Designing an antibody Fv against a SiaC family phosphoprotein domain

The target is a SiaC family regulatory phosphoprotein domain-containing protein from Microscilla: MHLFIPQGDFSPAIYWDYTIIRLDIRGESTMENPQDFYAHLIDLLQPSLAANPCKKLELNLDLSYLNTGSQKSLYELFEFFIDQGLDAYINWWVDDAEDDYELQAIGDYTCDFPAFRVRVLQRA

The starting Fv, numbered sequentially along each chain, with H: and L: marking its heavy and light residues and target residues left unprefixed: VH: QVQLLESGAVLARPGTSVKISCKASGFPITSRAIHWVKQRPGQGLEWIGGNNPKDGTAMYDPKFQGRVTITADTSTSTVFMELSSLRSEDTAVYYCARTRSAHLGYWGQGTLVTVSS VL: DIQMTQSPSSLSASVGDRVTITCKASQDVGIRLSWYQQKPEKAPKSLIYYADSLADGVPSRFSGSGSGTDYTLTISSLQPEDFATYYCLQGRNGPLTFGGGTKVEIK

Folding the sequences together gives this model.
Amino acid sequence: MHLFIPQGDFSPAIYWDYTIIRLDIRGESTMENPQDFYAHLIDLLQPSLAANPCKKLELNLDLSYLNTGSQKSLYELFEFFIDQGLDAYINWWVDDAEDDYELQAIGDYTCDFPAFRVRVLQRA
Amino acid sequence: QVQLLESGAVLARPGTSVKISCKASGFPITSRAIHWVKQRPGQGLEWIGGNNPKDGTAMYDPKFQGRVTITADTSTSTVFMELSSLRSEDTAVYYCARTRSAHLGYWGQGTLVTVSS
Amino acid sequence: DIQMTQSPSSLSASVGDRVTITCKASQDVGIRLSWYQQKPEKAPKSLIYYADSLADGVPSRFSGSGSGTDYTLTISSLQPEDFATYYCLQGRNGPLTFGGGTKVEIK
């Protein structure tokens, strides 16, 4: 069973499967007020996580563009996952997995969450 | 609520070691790093190091490498910093801190270590 | 290592003055710049995170700005309780590094 939020003009597509605890975030995130979008996402996730004792999360991030507000919101989403006690396994899709700038950008989101397991994967 | 409670003040002699505790409540120490910050009297803040809860290792500022050890005991939710070969310049307050939203959002009350000859 | 150059090291200002404190990083630190207030014999308190986001319970007269290598803490109208030392911290690359601090004294 899953929830799907289609991609908007400035917002990413969301796929949430609460039976296997899998979250996909794909596309661009360039909204003027991204806090509202990601706070709503957290509200949607929270009942399923509260009802499910499984603390593992598969997270698939395939994001091409993030404005500054979306960067802050993604970091707050990671804060939420830690607050929920999740054991997060992150697949992070990039155009060039050997690009130092892309790797640094991933590090900016993950360096305070060393318990998360991050794989950097290259788009075909 | 997140709280960090540090152990009490220590008076130590040069050449000995001190071990400071930081007891965490309101979050599991297996999911979050604890950082340590030094402040000499009348001086600024100086990052010492932080643990990696994933594998139990730690990262240290090179100035402290070899004299500082950061460890954790998950059964008591406590992180420790041990500083060896104490010198007079190690007289300082030592804070533990935890990140939130890409900053040090939670601080212990500080532990005064006095190194006297 | 990223070096943080904070200026001024100290200042004196009157109640109601606009106070500006700057930090310059030796390389880009992105949004991983934070500001702290410390009063004598107390632990530091978070003021600003993500370069420009106000921490909970911090008065709106405090604001942060900047990006890349140049960051600013502003107090729009200095109050008597703002007598303290202020620090920036870069959290992008280890070792984490504080600025040298700015002591704000009320005239």

All structures and binding effects here are predictions from computer-generated interfaces, not measurements.

1. H:Arg32, in CDR-H1, forms salt bridges with the target's Glu79 and Asp83 and rests against Ile82. Should we keep or toss H:Arg32Tyr? Toss; predicted binding is far worse. The complex cannot be modelled reliably, but tyrosine has no positive charge to offer these helical carboxylates, a likely cause.

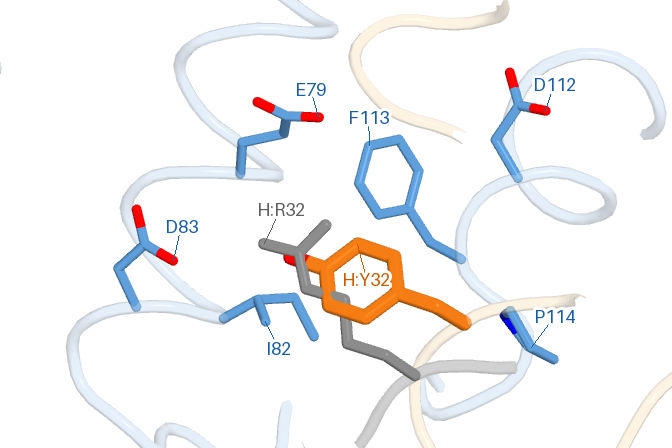
H:Arg32Tyr near Glu79, Ile82 and Asp83, with the old side chain gray, the new one orange and target residues blue. Dashes in these pictures mark polar contacts in a single prediction; the description keeps to bonds found in a majority of the models.

2. H:Thr99, in CDR-H3, lies against Asp112, while L:Gly91, in CDR-L3, just grazes Cys111. Where does H:Thr99Tyr + L:Gly91Met stand relative to the best design so far? Far behind in predicted binding. No dependable binding position emerges. Both mutations add bulk near adjacent target residues, so crowding is plausible, though either could be responsible.

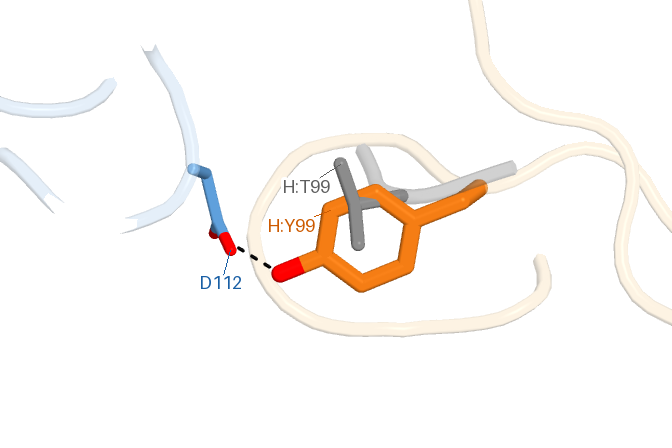
H:Thr99Tyr beside Asp112.

3. L:Arg32, in CDR-L1, lies along Asp108, hydrogen-bonds to its backbone and forms a salt bridge with Asp112. The framework residue L:Tyr49 brushes Glu76. Could L:Arg32Ser + L:Tyr49Pro cost the binder some grip? Yes, the predicted grip loosens greatly, and the antibody's placement becomes uncertain. Serine lacks arginine's reach and charge, and proline may distort the backbone leading into CDR-L2; their effects cannot be separated.

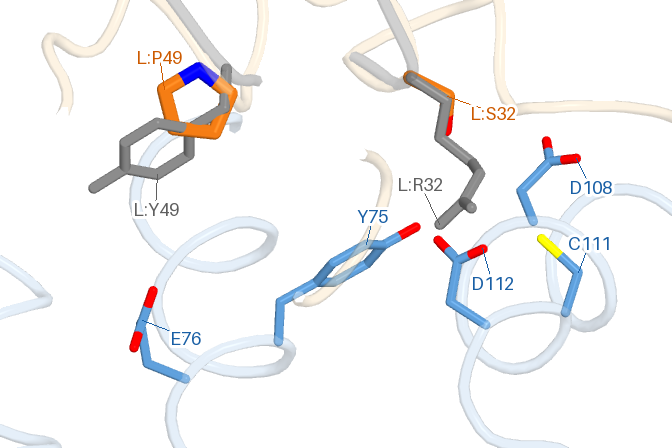
L:Arg32Ser + L:Tyr49Pro with Glu76, Asp108 and Asp112.

4. H:Ser101, in CDR-H3, hydrogen-bonds to Glu76 and, through its own backbone, to Glu79. L:Asn93, in CDR-L3, hydrogen-bonds to Gln104. Would H:Ser101Leu + L:Asn93Thr outcompete the best design so far? No, it is predicted to lose badly. There is no trustworthy structure to inspect. A greasy leucine among glutamates is one suspect, but the threonine may contribute.

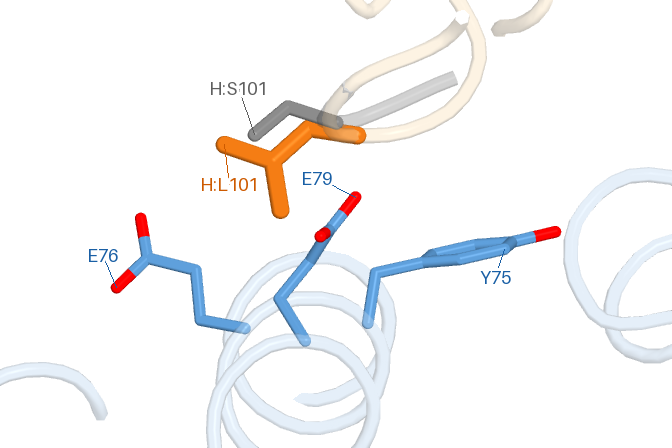
H:Ser101Leu among Tyr75, Glu76 and Glu79.

5. L:Ser53, in CDR-L2, makes only glancing contact with Lys72. Is binding impaired by L:Ser53Asp? Not at all; it is predicted to be enhanced. The aspartate forms a salt bridge with Lys72, which already pairs with L:Asp52. Giving this helical lysine another acidic partner probably explains the gain, and the mutation is carried forward.

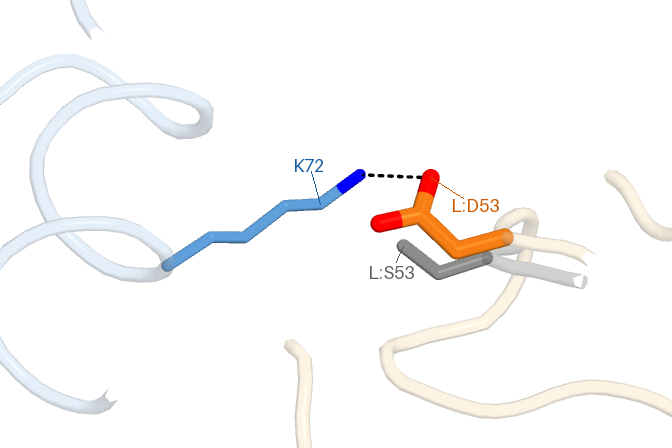
L:Ser53Asp next to Lys72.

6. With L:Asp53 in place, H:Arg32 still pairs with Glu79 and Asp83 and touches Ile82. How would you rate H:Arg32Tyr in this background? Harmful, most likely: predicted binding is worse. This time the tyrosine can be placed, leaning on Ile82 and hydrogen-bonding to Asp83. A neutral hydroxyl appears to be a poor substitute for the lost salt bridges.

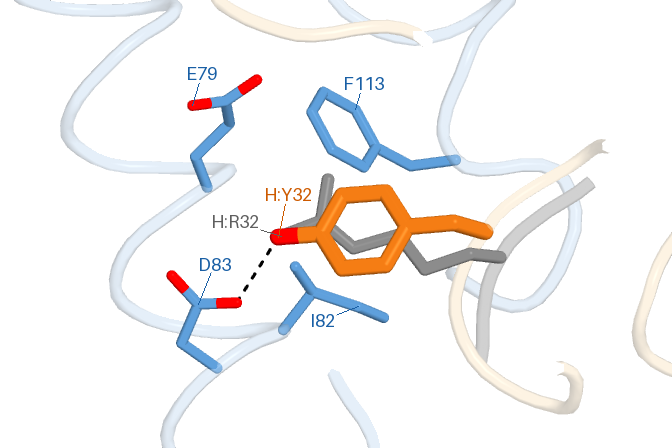
H:Arg32Tyr facing Glu79, Ile82 and Asp83.

7. H:Ser31, in CDR-H1, skims Ile82, and H:Thr99 sits against Asp112. Is H:Ser31Arg + H:Thr99Ile one to keep or toss? Keep; predicted binding improves, and both mutations go forward. The arginine stretches past Ile82 and Gly85, hydrogen-bonds to the Leu86 backbone and forms a salt bridge with Asp87. The isoleucine maintains contact with Asp112, while H:Arg100 lets go of Glu79 and Asp83. Reaching a fresh acidic partner is an appealing explanation, but neither mutation is tested alone.

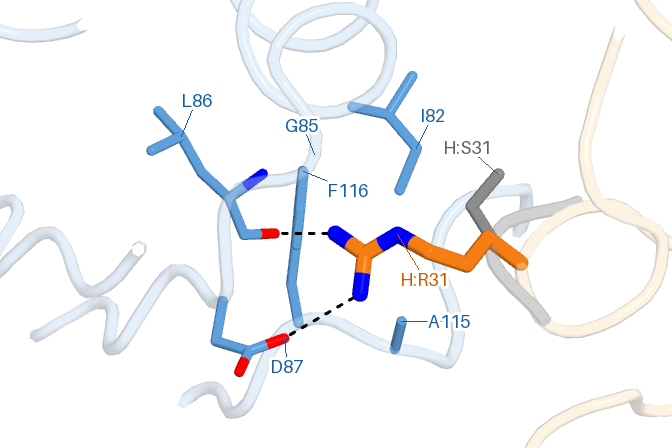
H:Ser31Arg with Ile82, Gly85, Leu86 and Asp87.

8. L:Asp52, in CDR-L2, pairs with Lys72, and L:Asn93 hydrogen-bonds to Gln104. Where does L:Asp52Glu + L:Asn93Ser stand against the best design so far? Behind it in predicted binding. Glutamate keeps the salt bridge, but serine finds no lasting partner, and neighboring L:Arg92 loses touch with Gln104. The cost could come from the longer acid, a shift in CDR-L3, or both.

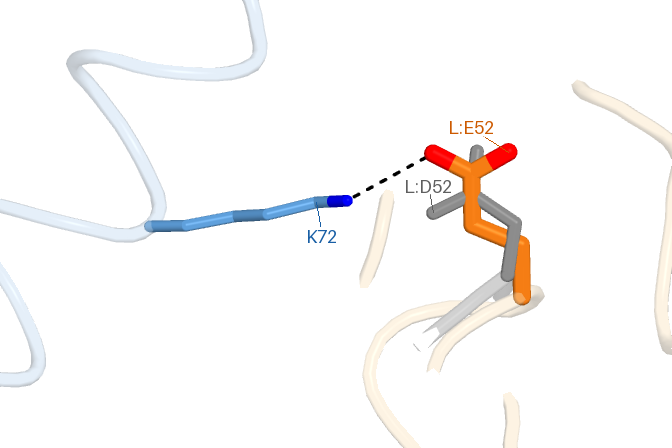
L:Asp52Glu beside Lys72.

9. H:Ala102, in CDR-H3, nestles against Tyr75 and hydrogen-bonds to it through its own backbone. Could H:Ala102Leu weaken the binder's grip? Yes, the predicted grip loosens sharply. Leucine still touches Tyr75, but the hydrogen bond disappears. H:Ile99 also loses Asp112, L:Ile31 loses Gln71, and L:Arg32 loses its bond to the Asp108 backbone, although H:Arg100 regains Glu79 and Asp83. The larger side chain seems to pry a close-fitting region apart.

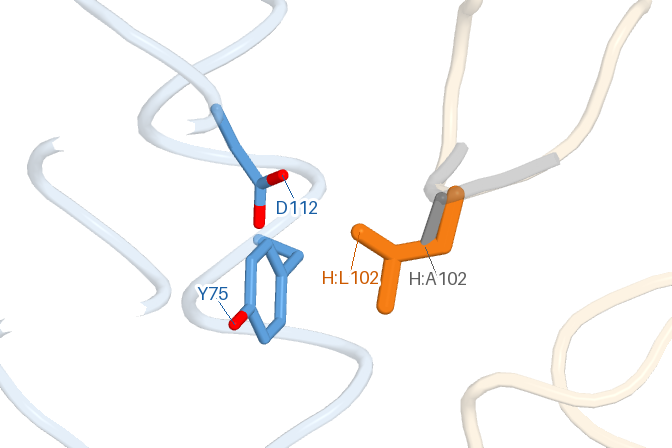
H:Ala102Leu near Tyr75 and Asp112.

10. H:Arg31 runs from Ile82 to Asp87, and H:Arg32 pairs with Glu79 and Asp83. Would H:Arg31Gly + H:Arg32Tyr outcompete the best design so far? No, it is expected to lose by a wide margin. Glycine only brushes Ile82 and the loop around Phe113, while tyrosine again meets Ile82 and hydrogen-bonds to Asp83. CDR-H1 is left without salt bridges to this acidic patch, which probably accounts for the drop.

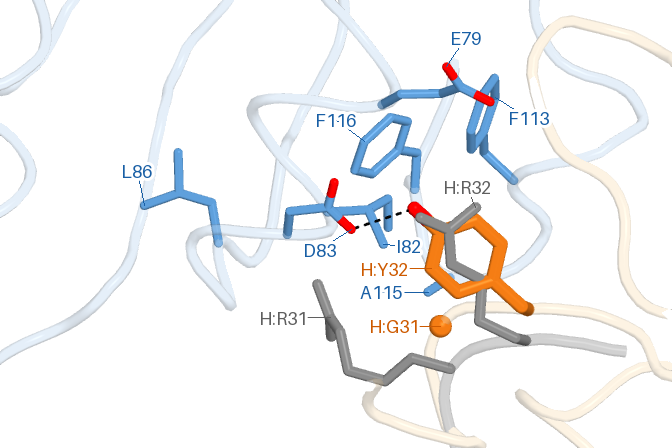
H:Arg31Gly + H:Arg32Tyr with Glu79, Ile82, Asp83, Leu86 and Phe113.

11. L:Arg32 engages Asp108 and Asp112, and L:Asp52 pairs with Lys72. Is binding impaired by L:Arg32Tyr + L:Asp52Lys? Yes, severely, according to the prediction. The antibody settles into no reliable position. One mutation removes a positive charge from an acidic site and the other sets lysine against lysine, so both are plausible culprits.

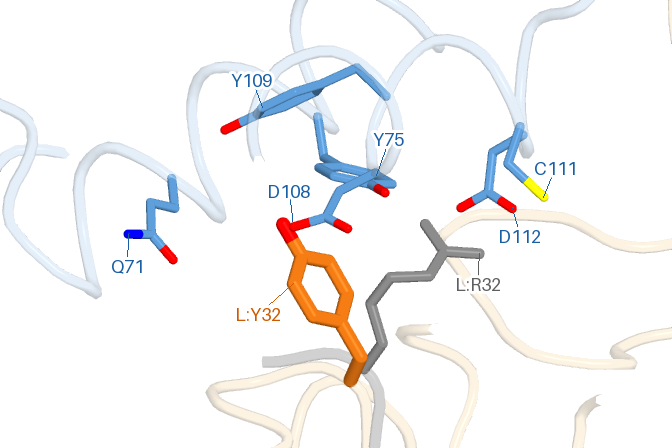
L:Arg32Tyr near Tyr75, Asp108 and Asp112.

12. L:Arg32 lies along Asp108, bonds to its backbone and pairs with Asp112. How would you rate L:Arg32Lys? Very harmful to predicted binding. Lysine keeps the hydrogen bond and salt bridge, but rests on Tyr75 instead of Asp108. Across the interface, H:Arg31 loses Ile82, H:Pro53 loses Pro114 and H:Ile99 loses Asp112, despite new CDR-H3 contacts with Glu76 and Glu79. Charge alone seems insufficient; arginine's length and flat tip may help seat the whole antibody.

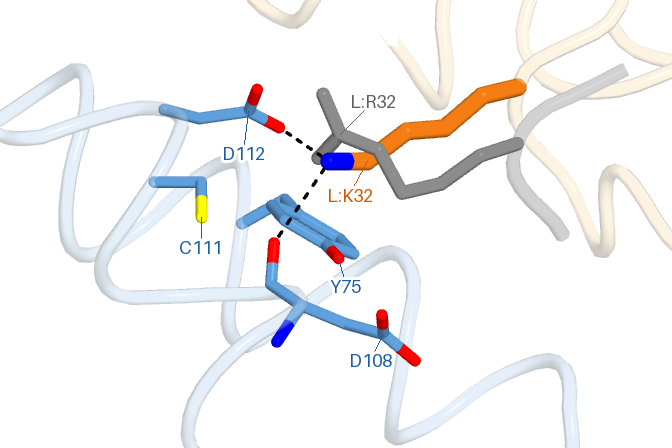
L:Arg32Lys among Tyr75, Asp108 and Asp112.

13. H:Lys54, in CDR-H2, rests against Pro114 in a target loop. Should we keep or toss H:Lys54Phe? Toss; predicted binding is much worse. The ring contacts Ala115 instead, and H:Pro53 also comes away from Pro114, though H:Arg100 recovers Glu79 and Asp83. A rigid ring may fit this loop less well than a flexible chain.

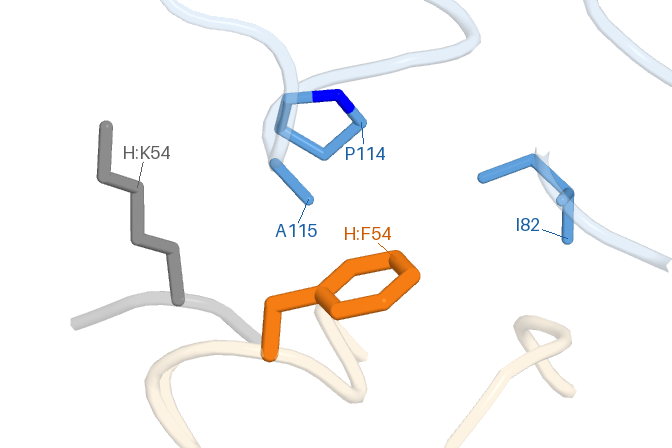
H:Lys54Phe near Pro114 and Ala115.

14. H:Ile99 touches Asp112, while L:Arg32 holds both Asp108 and Asp112. Where does H:Ile99Leu + L:Arg32Asn stand relative to the best design so far? Behind it in predicted binding. Leucine makes no steady contact, and asparagine hydrogen-bonds to Tyr75 instead of the aspartates. H:Arg31 also releases Leu86 and Asp87, while H:Arg100 picks up Glu76 and Glu79. Letting go of Asp112 probably hurts, but the contacts do not explain why this pair suffers less than the lysine variant of round 12.

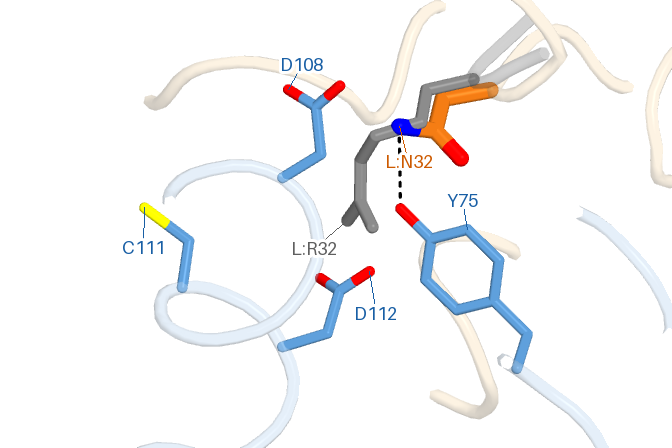
L:Arg32Asn with Tyr75, Asp108 and Asp112.

15. H:Ser101 hydrogen-bonds to Glu76 and, through its backbone, to Glu79. Could H:Ser101Thr cost the binder some grip? Yes, the predicted grip loosens greatly. Threonine gives up Glu76, adds a hydrogen bond to Glu79 and presses against Tyr75. Other contacts shuffle, with H:Ala102 losing its hydrogen bond to Tyr75 and H:Ile99 leaving Asp112. Even an extra methyl group appears to displace this loop, which would also fit the leucine result in round 4.

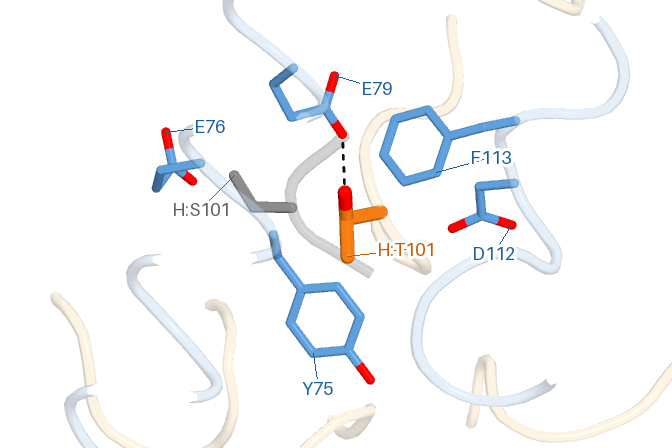
H:Ser101Thr among Tyr75, Glu76 and Glu79.

16. L:Asn93 hydrogen-bonds to Gln104. Would L:Asn93Gly outcompete the best design so far? Yes, it is predicted to, and the mutation is kept. Glycine has no steady target contact, but on the other chain H:Arg100 regains its salt bridges with Glu79 and Asp83. These also return in round 9, so they cannot be the whole explanation. Glycine may give CDR-L3 a backbone freedom that the serine and threonine tried here lack.

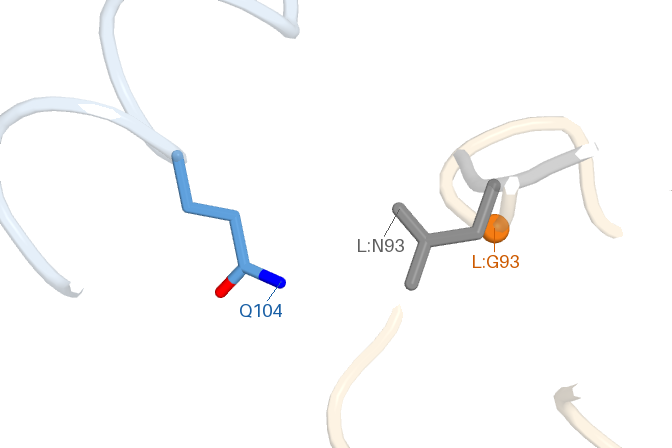
L:Asn93Gly near Gln104.

The overall best design carries H:Ser31Arg + H:Thr99Ile + L:Ser53Asp + L:Asn93Gly. Its interface is modelled with confidence, and it is predicted to bind far better than the start: VH: QVQLLESGAVLARPGTSVKISCKASGFPITRRAIHWVKQRPGQGLEWIGGNNPKDGTAMYDPKFQGRVTITADTSTSTVFMELSSLRSEDTAVYYCARIRSAHLGYWGQGTLVTVSS VL: DIQMTQSPSSLSASVGDRVTITCKASQDVGIRLSWYQQKPEKAPKSLIYYADDLADGVPSRFSGSGSGTDYTLTISSLQPEDFATYYCLQGRGGPLTFGGGTKVEIK

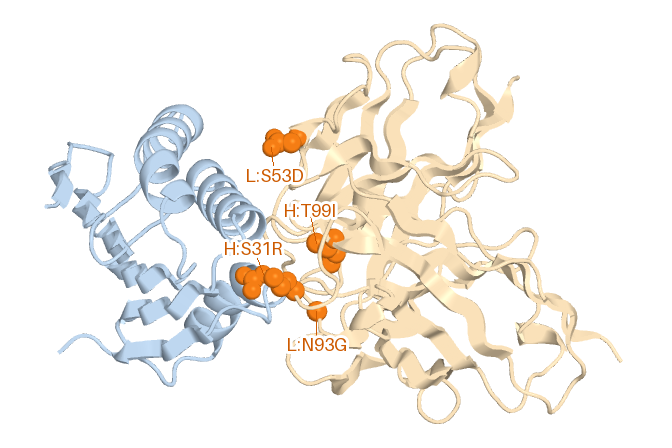
The final complex, with the target pale blue, the binder pale orange and side chains that differ from the start as orange spheres.

The predictions favor a binder that matches this target's charges. Arginines serve the acidic surface: H:Arg32 and H:Arg100 at Glu79 and Asp83, H:Arg31 at Asp87, L:Arg32 at Asp108 and Asp112, and L:Arg92 at Asp108. Lys72 calls for the opposite charge, supplied by L:Asp52 and L:Asp53, with L:Tyr50 lying across Lys72, Tyr75 and Glu76.

They also favor small side chains where CDR-H3 meets the helix, namely H:Ser101 and H:Ala102, and glycine at L:93, where the hydrogen bond to Gln104 proves dispensable. H:Ile99 fits beside Asp112, and H:Pro53 and the flexible H:Lys54 cover Pro114. The changes to avoid are added bulk at H:101 or H:102, phenylalanine at H:54, and replacement of H:Arg32 or L:Arg32, since at the latter even lysine is predicted to bind far worse.